# Tuning a minibinder against an Arthrobacter DUF2188 protein

The target is a DUF2188 domain-containing protein from Arthrobacter.

Target sequence: MAQTNVETFYEDMLWKTRREGSAQSIVVSTKRSEALKAGRLCAVRDCVDHVIRDMDGRFLYQNSYRDLPETY

Starting minibinder: MSPEEHAEAIRIMNEIMRLEDENLENKEEIQRREPGDPRARELEERVEENQARIRELMREAISRGFVKEILKFFLQ

Folding the sequences together gives this model.
Amino acid sequence: MAQTNVETFYEDMLWKTRREGSAQSIVVSTKRSEALKAGRLCAVRDCVDHVIRDMDGRFLYQNSYRDLPETY
Amino acid sequence: MSPEEHAEAIRIMNEIMRLEDENLENKEEIQRREPGDPRARELEERVEENQARIRELMREAISRGFVKEILKFFLQ
């Protein structure tokens, strides 16, 4: 089963990064750049997509790392 | 890995990140414009060009055996 994507989103005046569908956030920050950095790191590590949403919750952009070899 | 190969792997990853950051900015600008705006169409074309370039760079990194260095770069 493929691993779940990572998403960076805005909620309660904070930028957050989590696994899609998770109730728990990996990173919470007032700075979008910090949440984005964490999301890119996690997505590259796990060879999944990094989904980025705007402040209204709409899909904005997505980077894919699924082409990286799983060599762990 | 030779010092030259290490530097090249870092260069490839920095370029990928630069293109990804540029595309995030491009998508934000597209979102702010009216449907049909010629500038938004130009930016969408740029986004697609950058995505194609990112894929080329990733394939190069994979083919040259740079994947471990890429992972080290992100984890440091």

Every structure and binding effect described here is computed, not measured.

## Step 1: E20K+L24A

Q: In binder helix 1, Glu20 forms a salt bridge with target Arg40, hydrogen-bonds to Tyr65 and touches Asn63. Binder Leu24 rests against target Leu36, Ile52 and Leu60. What does E20K+L24A do?

A: Predicted binding is sharply reduced, and no reliable pose emerges. Lysine may repel Arg40, while alanine probably leaves the hydrophobic patch unfilled. Either could be responsible.

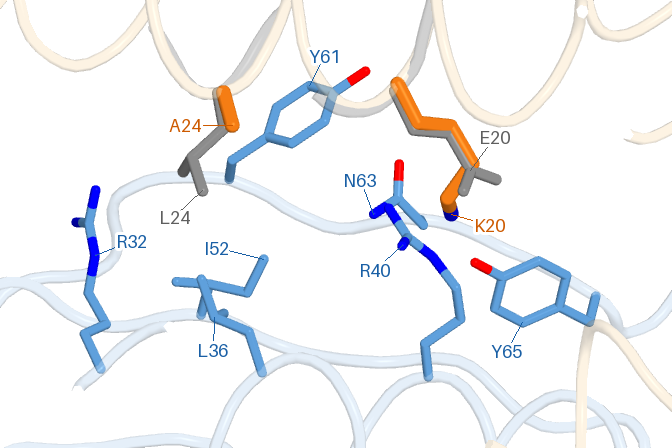
E20K+L24A overlaid on the parent's pose near target Leu36, Arg40 and Tyr65, with old side chains gray, new ones orange and target residues blue. Throughout, dashed lines are the polar contacts of just the one model drawn; the text follows the consensus of the predictions, so the two can differ.

## Step 2: E20D+N23H

Q: E20D shortens the binder's partner for target Arg40, and N23H replaces a neighbor that hydrogen-bonds to target Tyr61. How does the pair fare?

A: The modelled interaction gets much weaker, again without a trustworthy pose. Aspartate may lack the reach, or histidine may fit poorly beside Tyr61.

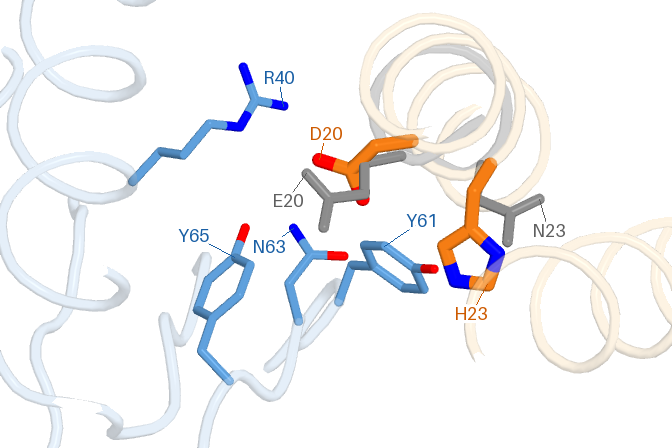
E20D+N23H overlaid on the parent's pose, with target Arg40, Tyr61, Asn63 and Tyr65.

## Step 3: E20Q+L75M

Q: E20Q removes the charge facing target Arg40. L75M replaces a helix 3 leucine that only grazes target Leu41. What follows?

A: Predicted binding is improved, and this becomes the parent sequence. Binder Gln20 hydrogen-bonds to target Arg40 and Tyr65, while Met75 settles against Leu41. Hydrogen bonding apparently can replace the salt bridge, and methionine may add useful reach, though neither substitution is tested alone.

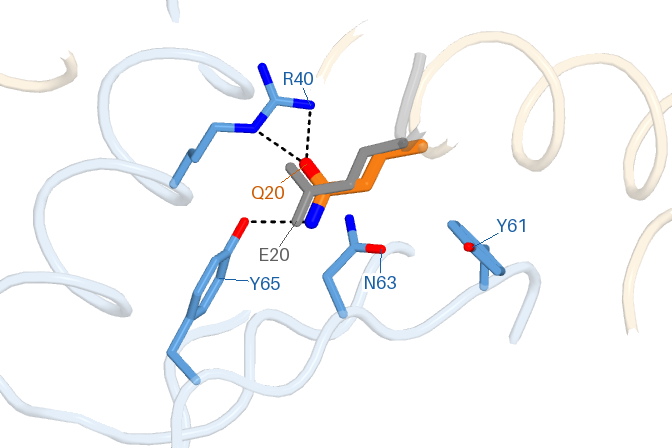
E20Q with target Arg40, Tyr61, Asn63 and Tyr65.

## Step 4: M58L

Q: Met58, in binder helix 2, lies against target Tyr65. Does M58L make a difference?

A: Predicted binding is essentially unchanged, so methionine stays. Leucine only brushes target Ser64 and Leu68, suggesting that the Tyr65 contact contributes little here.

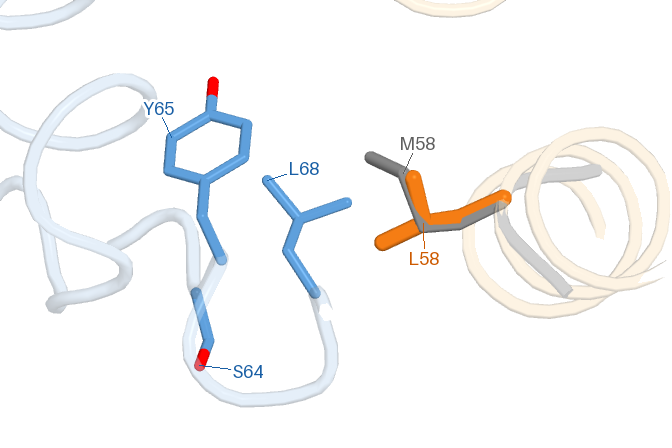
M58L with target Ser64, Tyr65 and Leu68.

## Step 5: I54W

Q: Ile54, also in helix 2, hardly reaches target Tyr61. What happens with the bulkier I54W?

A: The design is expected to be a stronger binder and becomes the parent sequence. Trp54 lies against target Asn63 and Tyr65, its broad ring probably covering surface that isoleucine cannot. Binder Arg55 also gains a hydrogen bond to the target's Ser64 backbone, and joins Arg59 against target Leu68.

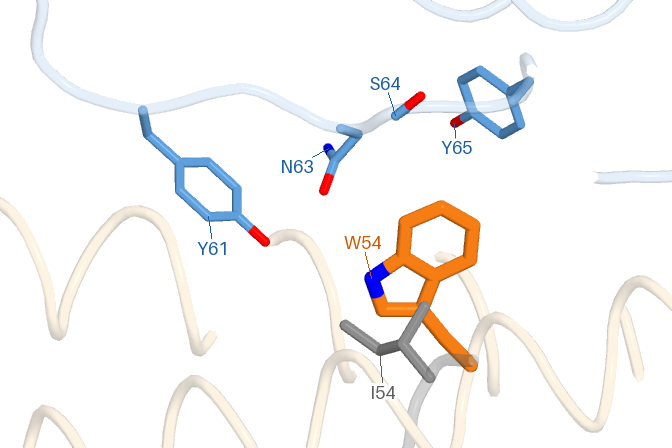
I54W with target Tyr61, Asn63, Ser64 and Tyr65.

## Step 6: W54Y

Q: Binder Trp54 now covers target Asn63 and Tyr65. How does another aromatic residue, introduced by W54Y, compare?

A: Predicted binding is greatly reduced. Tyrosine hydrogen-bonds to Asn63 but loses the packing, and binder Arg55 lets go of target Ser64 and Leu68. Ring area seems to matter more than the added polar contact.

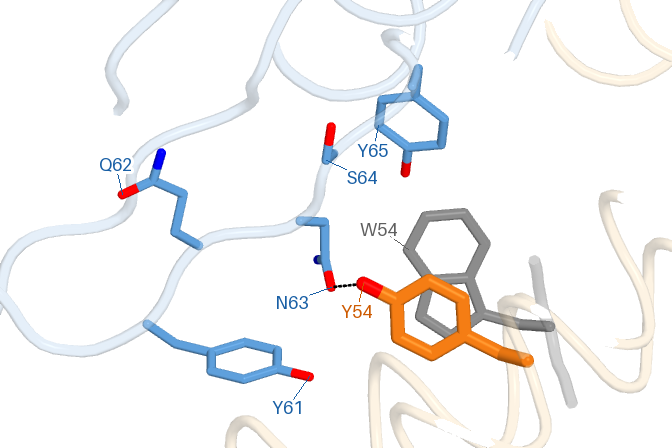
W54Y with target Tyr61, Gln62, Asn63, Ser64 and Tyr65.

## Step 7: W54H

Q: W54H offers target Asn63 and Tyr65 a ring that, like tryptophan's, contains nitrogen. What is the effect?

A: A far weaker binder is expected. His54 only skims target Ser64, and binder Gln20 and Asp21 lose their bonds to target Arg40. The small ring probably cannot span the site.

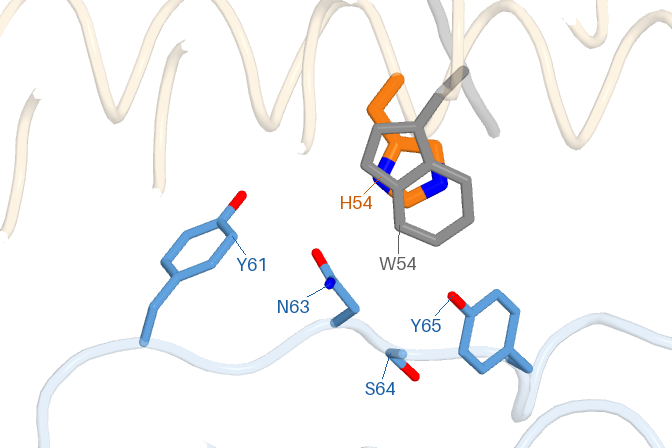
W54H with target Tyr61, Asn63, Ser64 and Tyr65.

## Step 8: K27M+E28A

Q: In helix 1, binder Lys27 touches target Leu60 and Tyr61, while Glu28 touches Leu60 and forms a salt bridge with Arg32. What comes of K27M+E28A?

A: The modelled interaction gets weaker. Met27 keeps only Tyr61, and Ala28 scarcely meets Leu60. The lost salt bridge is a plausible cause, though methionine may contribute.

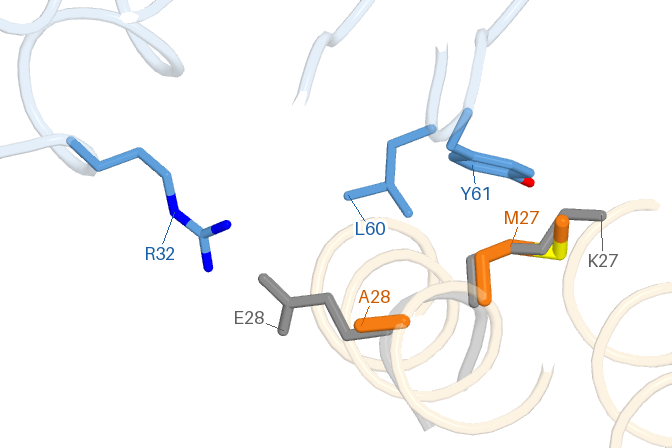
K27M+E28A with target Arg32, Leu60 and Tyr61.

## Step 9: N23V+W54Y

Q: Binder Asn23 hydrogen-bonds to target Tyr61, and Trp54 meets target Asn63 and Tyr65. What does N23V+W54Y yield?

A: Predicted binding is heavily reduced. Val23 touches Tyr61 without the hydrogen bond, and Tyr54 trades packing for a bond to the target's Ser64 backbone. W54Y alone is already costly, so valine's effect remains unclear.

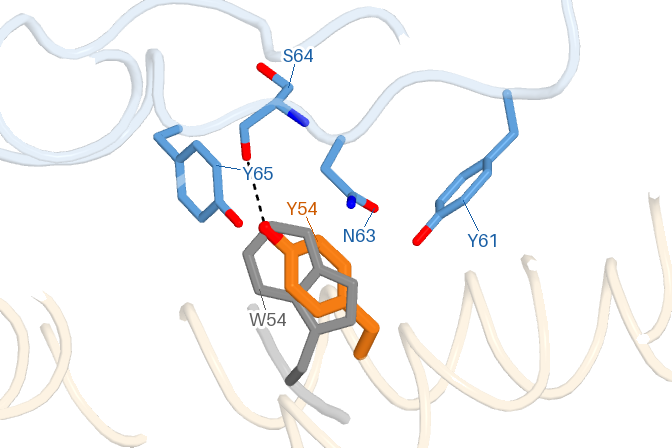
W54Y with target Tyr61, Asn63, Ser64 and Tyr65.

## Step 10: Q20V

Q: Binder Gln20 hydrogen-bonds to target Arg40 and Tyr65 and touches Asn63. How does the hydrophobic Q20V perform?

A: The modelled interaction gets far weaker. Valine makes only glancing contacts, and its side chain cannot hydrogen-bond. This position appears to need both length and an acceptor at the tip.

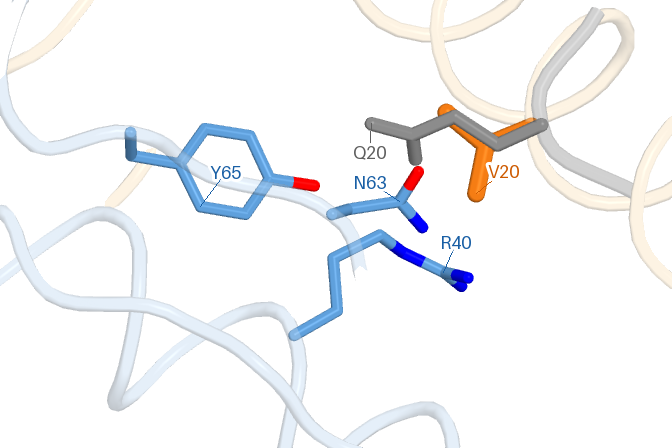
Q20V with target Arg40, Asn63 and Tyr65.

## Step 11: K27Q+V67I

Q: Binder Lys27 lies along target Leu60 and Tyr61, and Val67, in helix 3, touches target Thr71. What does K27Q+V67I bring?

A: Predicted binding is improved, giving a new parent sequence. Gln27 retains only Tyr61, Ile67 still meets Thr71, and binder Gln31 loses its hydrogen bond to target Asp54. These contacts do not explain the gain, and neither substitution can be credited alone.

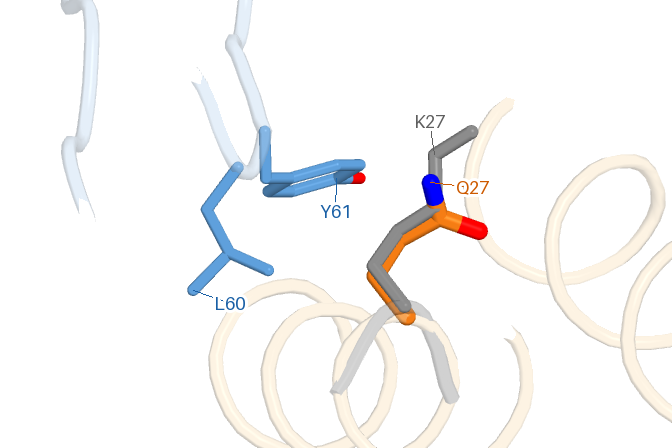
K27Q with target Leu60 and Tyr61.

## Step 12: D21P+I62M

Q: Binder Asp21, in helix 1, forms a salt bridge with target Arg40. Binder Ile62, in helix 2, rests on target Pro69. What is the result of D21P+I62M?

A: The variant is expected to be a much weaker binder. Pro21 makes no lasting target contact, and Met62 only grazes Pro69. Besides removing the salt bridge, proline may distort the helix, although methionine could share the blame.

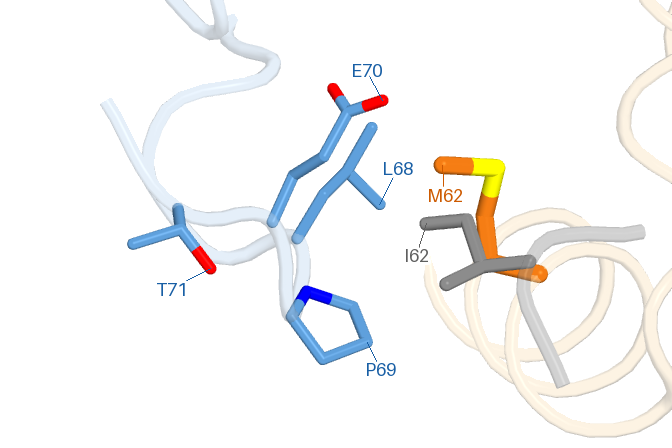
I62M with target Leu68, Pro69, Glu70 and Thr71.

## Step 13: E28G+L71E

Q: Binder Glu28 pairs with target Arg32, while Leu71, in helix 3, nestles against target Leu41, Arg45 and Tyr72. How does E28G+L71E turn out?

A: Predicted binding is strongly reduced. Glu71 gains a salt bridge to Arg45 and a hydrogen bond to Tyr72 but leaves Leu41. Gly28 gives up Arg32, and binder Leu24 loses target Arg32 and Leu36. The new polar bonds apparently cannot offset these losses, and glycine may also loosen helix 1.

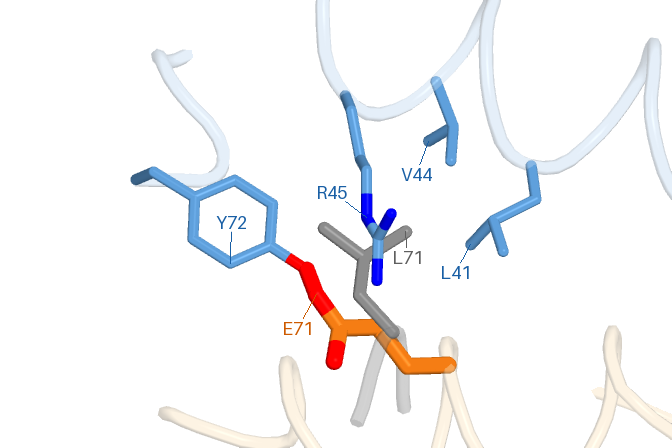
L71E with target Leu41, Val44, Arg45 and Tyr72.

## Step 14: W54M+R55F

Q: Binder Trp54 covers target Asn63 and Tyr65. Its neighbor Arg55 bonds to the target's Ser64 backbone, forms a salt bridge with Asp67 and touches Leu68. What does W54M+R55F do?

A: The modelled interaction gets much weaker. Met54 merely brushes target Tyr61, and Phe55 hardly reaches Asp67. Losing the broad ring and arginine's polar bonds probably loosens helix 2's hold on the target.

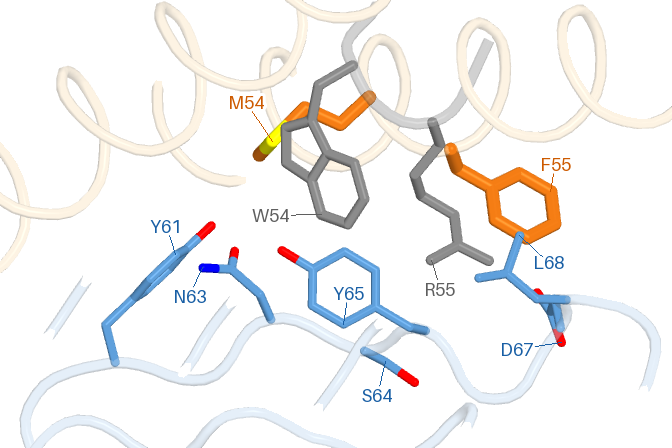
W54M+R55F with target Tyr61, Asn63, Ser64, Tyr65, Asp67 and Leu68.

## Step 15: L24W+I67S

Q: Binder Leu24 sits among target Arg32, Leu36, Ile52, Leu60 and Tyr61, and binder Ile67 touches target Thr71. What happens with L24W+I67S?

A: Predicted binding is greatly reduced. Ser67 still touches Thr71, and Trp24 keeps leucine's partners except Tyr61, but the salt bridges from binder Asp21 and Glu28 disappear. Tryptophan may push helix 1 out of position, though serine's role is not isolated.

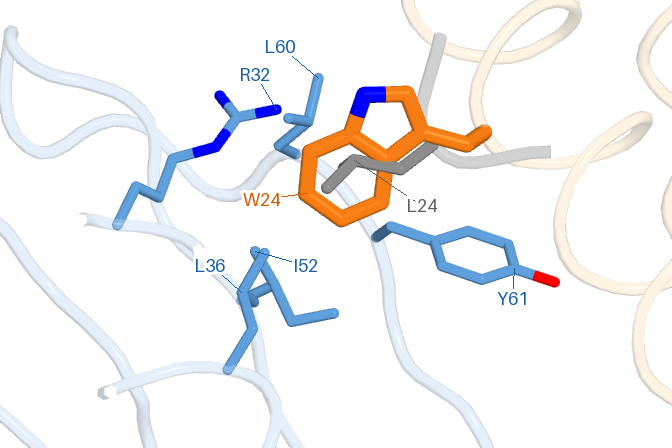
L24W with target Arg32, Leu36, Ile52, Leu60 and Tyr61.

## Step 16: V47L+I62P

Q: In binder helix 2, Val47 grazes target Tyr61 and Ile62 rests on target Pro69. What does V47L+I62P change?

A: A far weaker binder is expected. Leu47 gets no better grip on Tyr61, while Pro62 has no stable target contact. Binder Arg55 also loses target Leu68, and binder Ile67 loses target Thr71. Proline may disturb the helix, though leucine could contribute too.

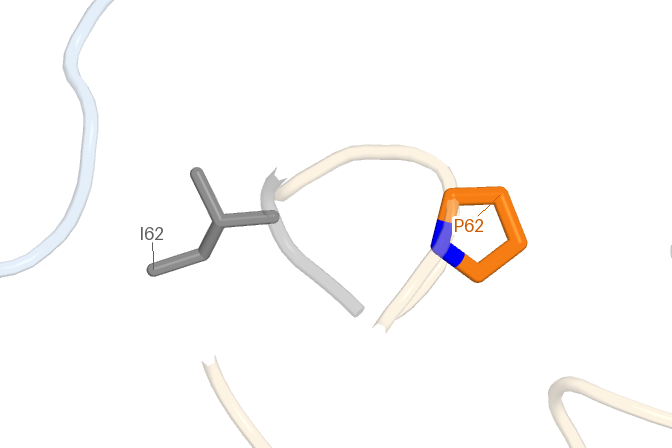
I62P with the old binder overlaid on the new pose, where no target residue is near enough to draw.

## What this target wants

The best design comes from step 11 and carries E20Q+K27Q+I54W+V67I+L75M. Its predicted binding is greatly improved over the start, with a confidently modelled interface.

Final sequence: MSPEEHAEAIRIMNEIMRLQDENLENQEEIQRREPGDPRARELEERVEENQARWRELMREAISRGFIKEILKFFMQ

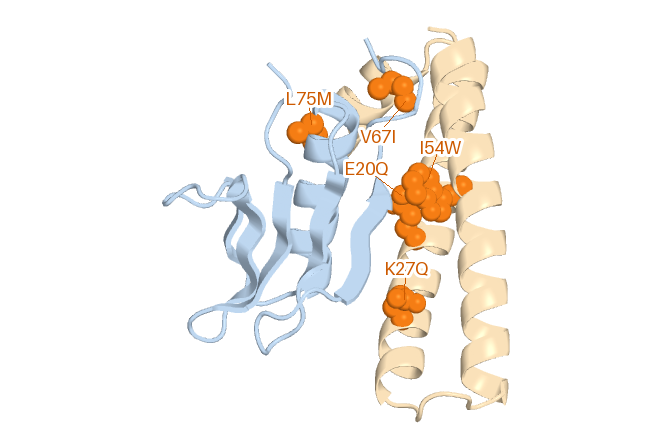
The final complex, with the target pale blue, the binder pale orange and side chains that differ from the start as orange spheres.

In binder helix 1, the predictions favor a long hydrogen-bonding residue at 20, such as glutamine, facing target Arg40 and Tyr65. They favor keeping leucine at 24 on the target's Leu36, Ile52 and Leu60 patch, asparagine at 23 beside Tyr61, and acids at 21 and 28 opposite Arg40 and Arg32.

In helix 2, the clearest preference is tryptophan at 54, against target Asn63 and Tyr65, supported by arginine at 55 facing Ser64 and Asp67. Position 58 accepts methionine or leucine. In helix 3, the predictions favor hydrophobic residues at 67, near target Thr71, and at 71 and 75, around target Leu41.

Single substitutions argue against valine at 20 and smaller rings at 54. Paired substitutions suggest, less firmly, avoiding lysine or aspartate at 20, a much smaller or larger residue at 24, loss of the acid at 28, and proline within the helices.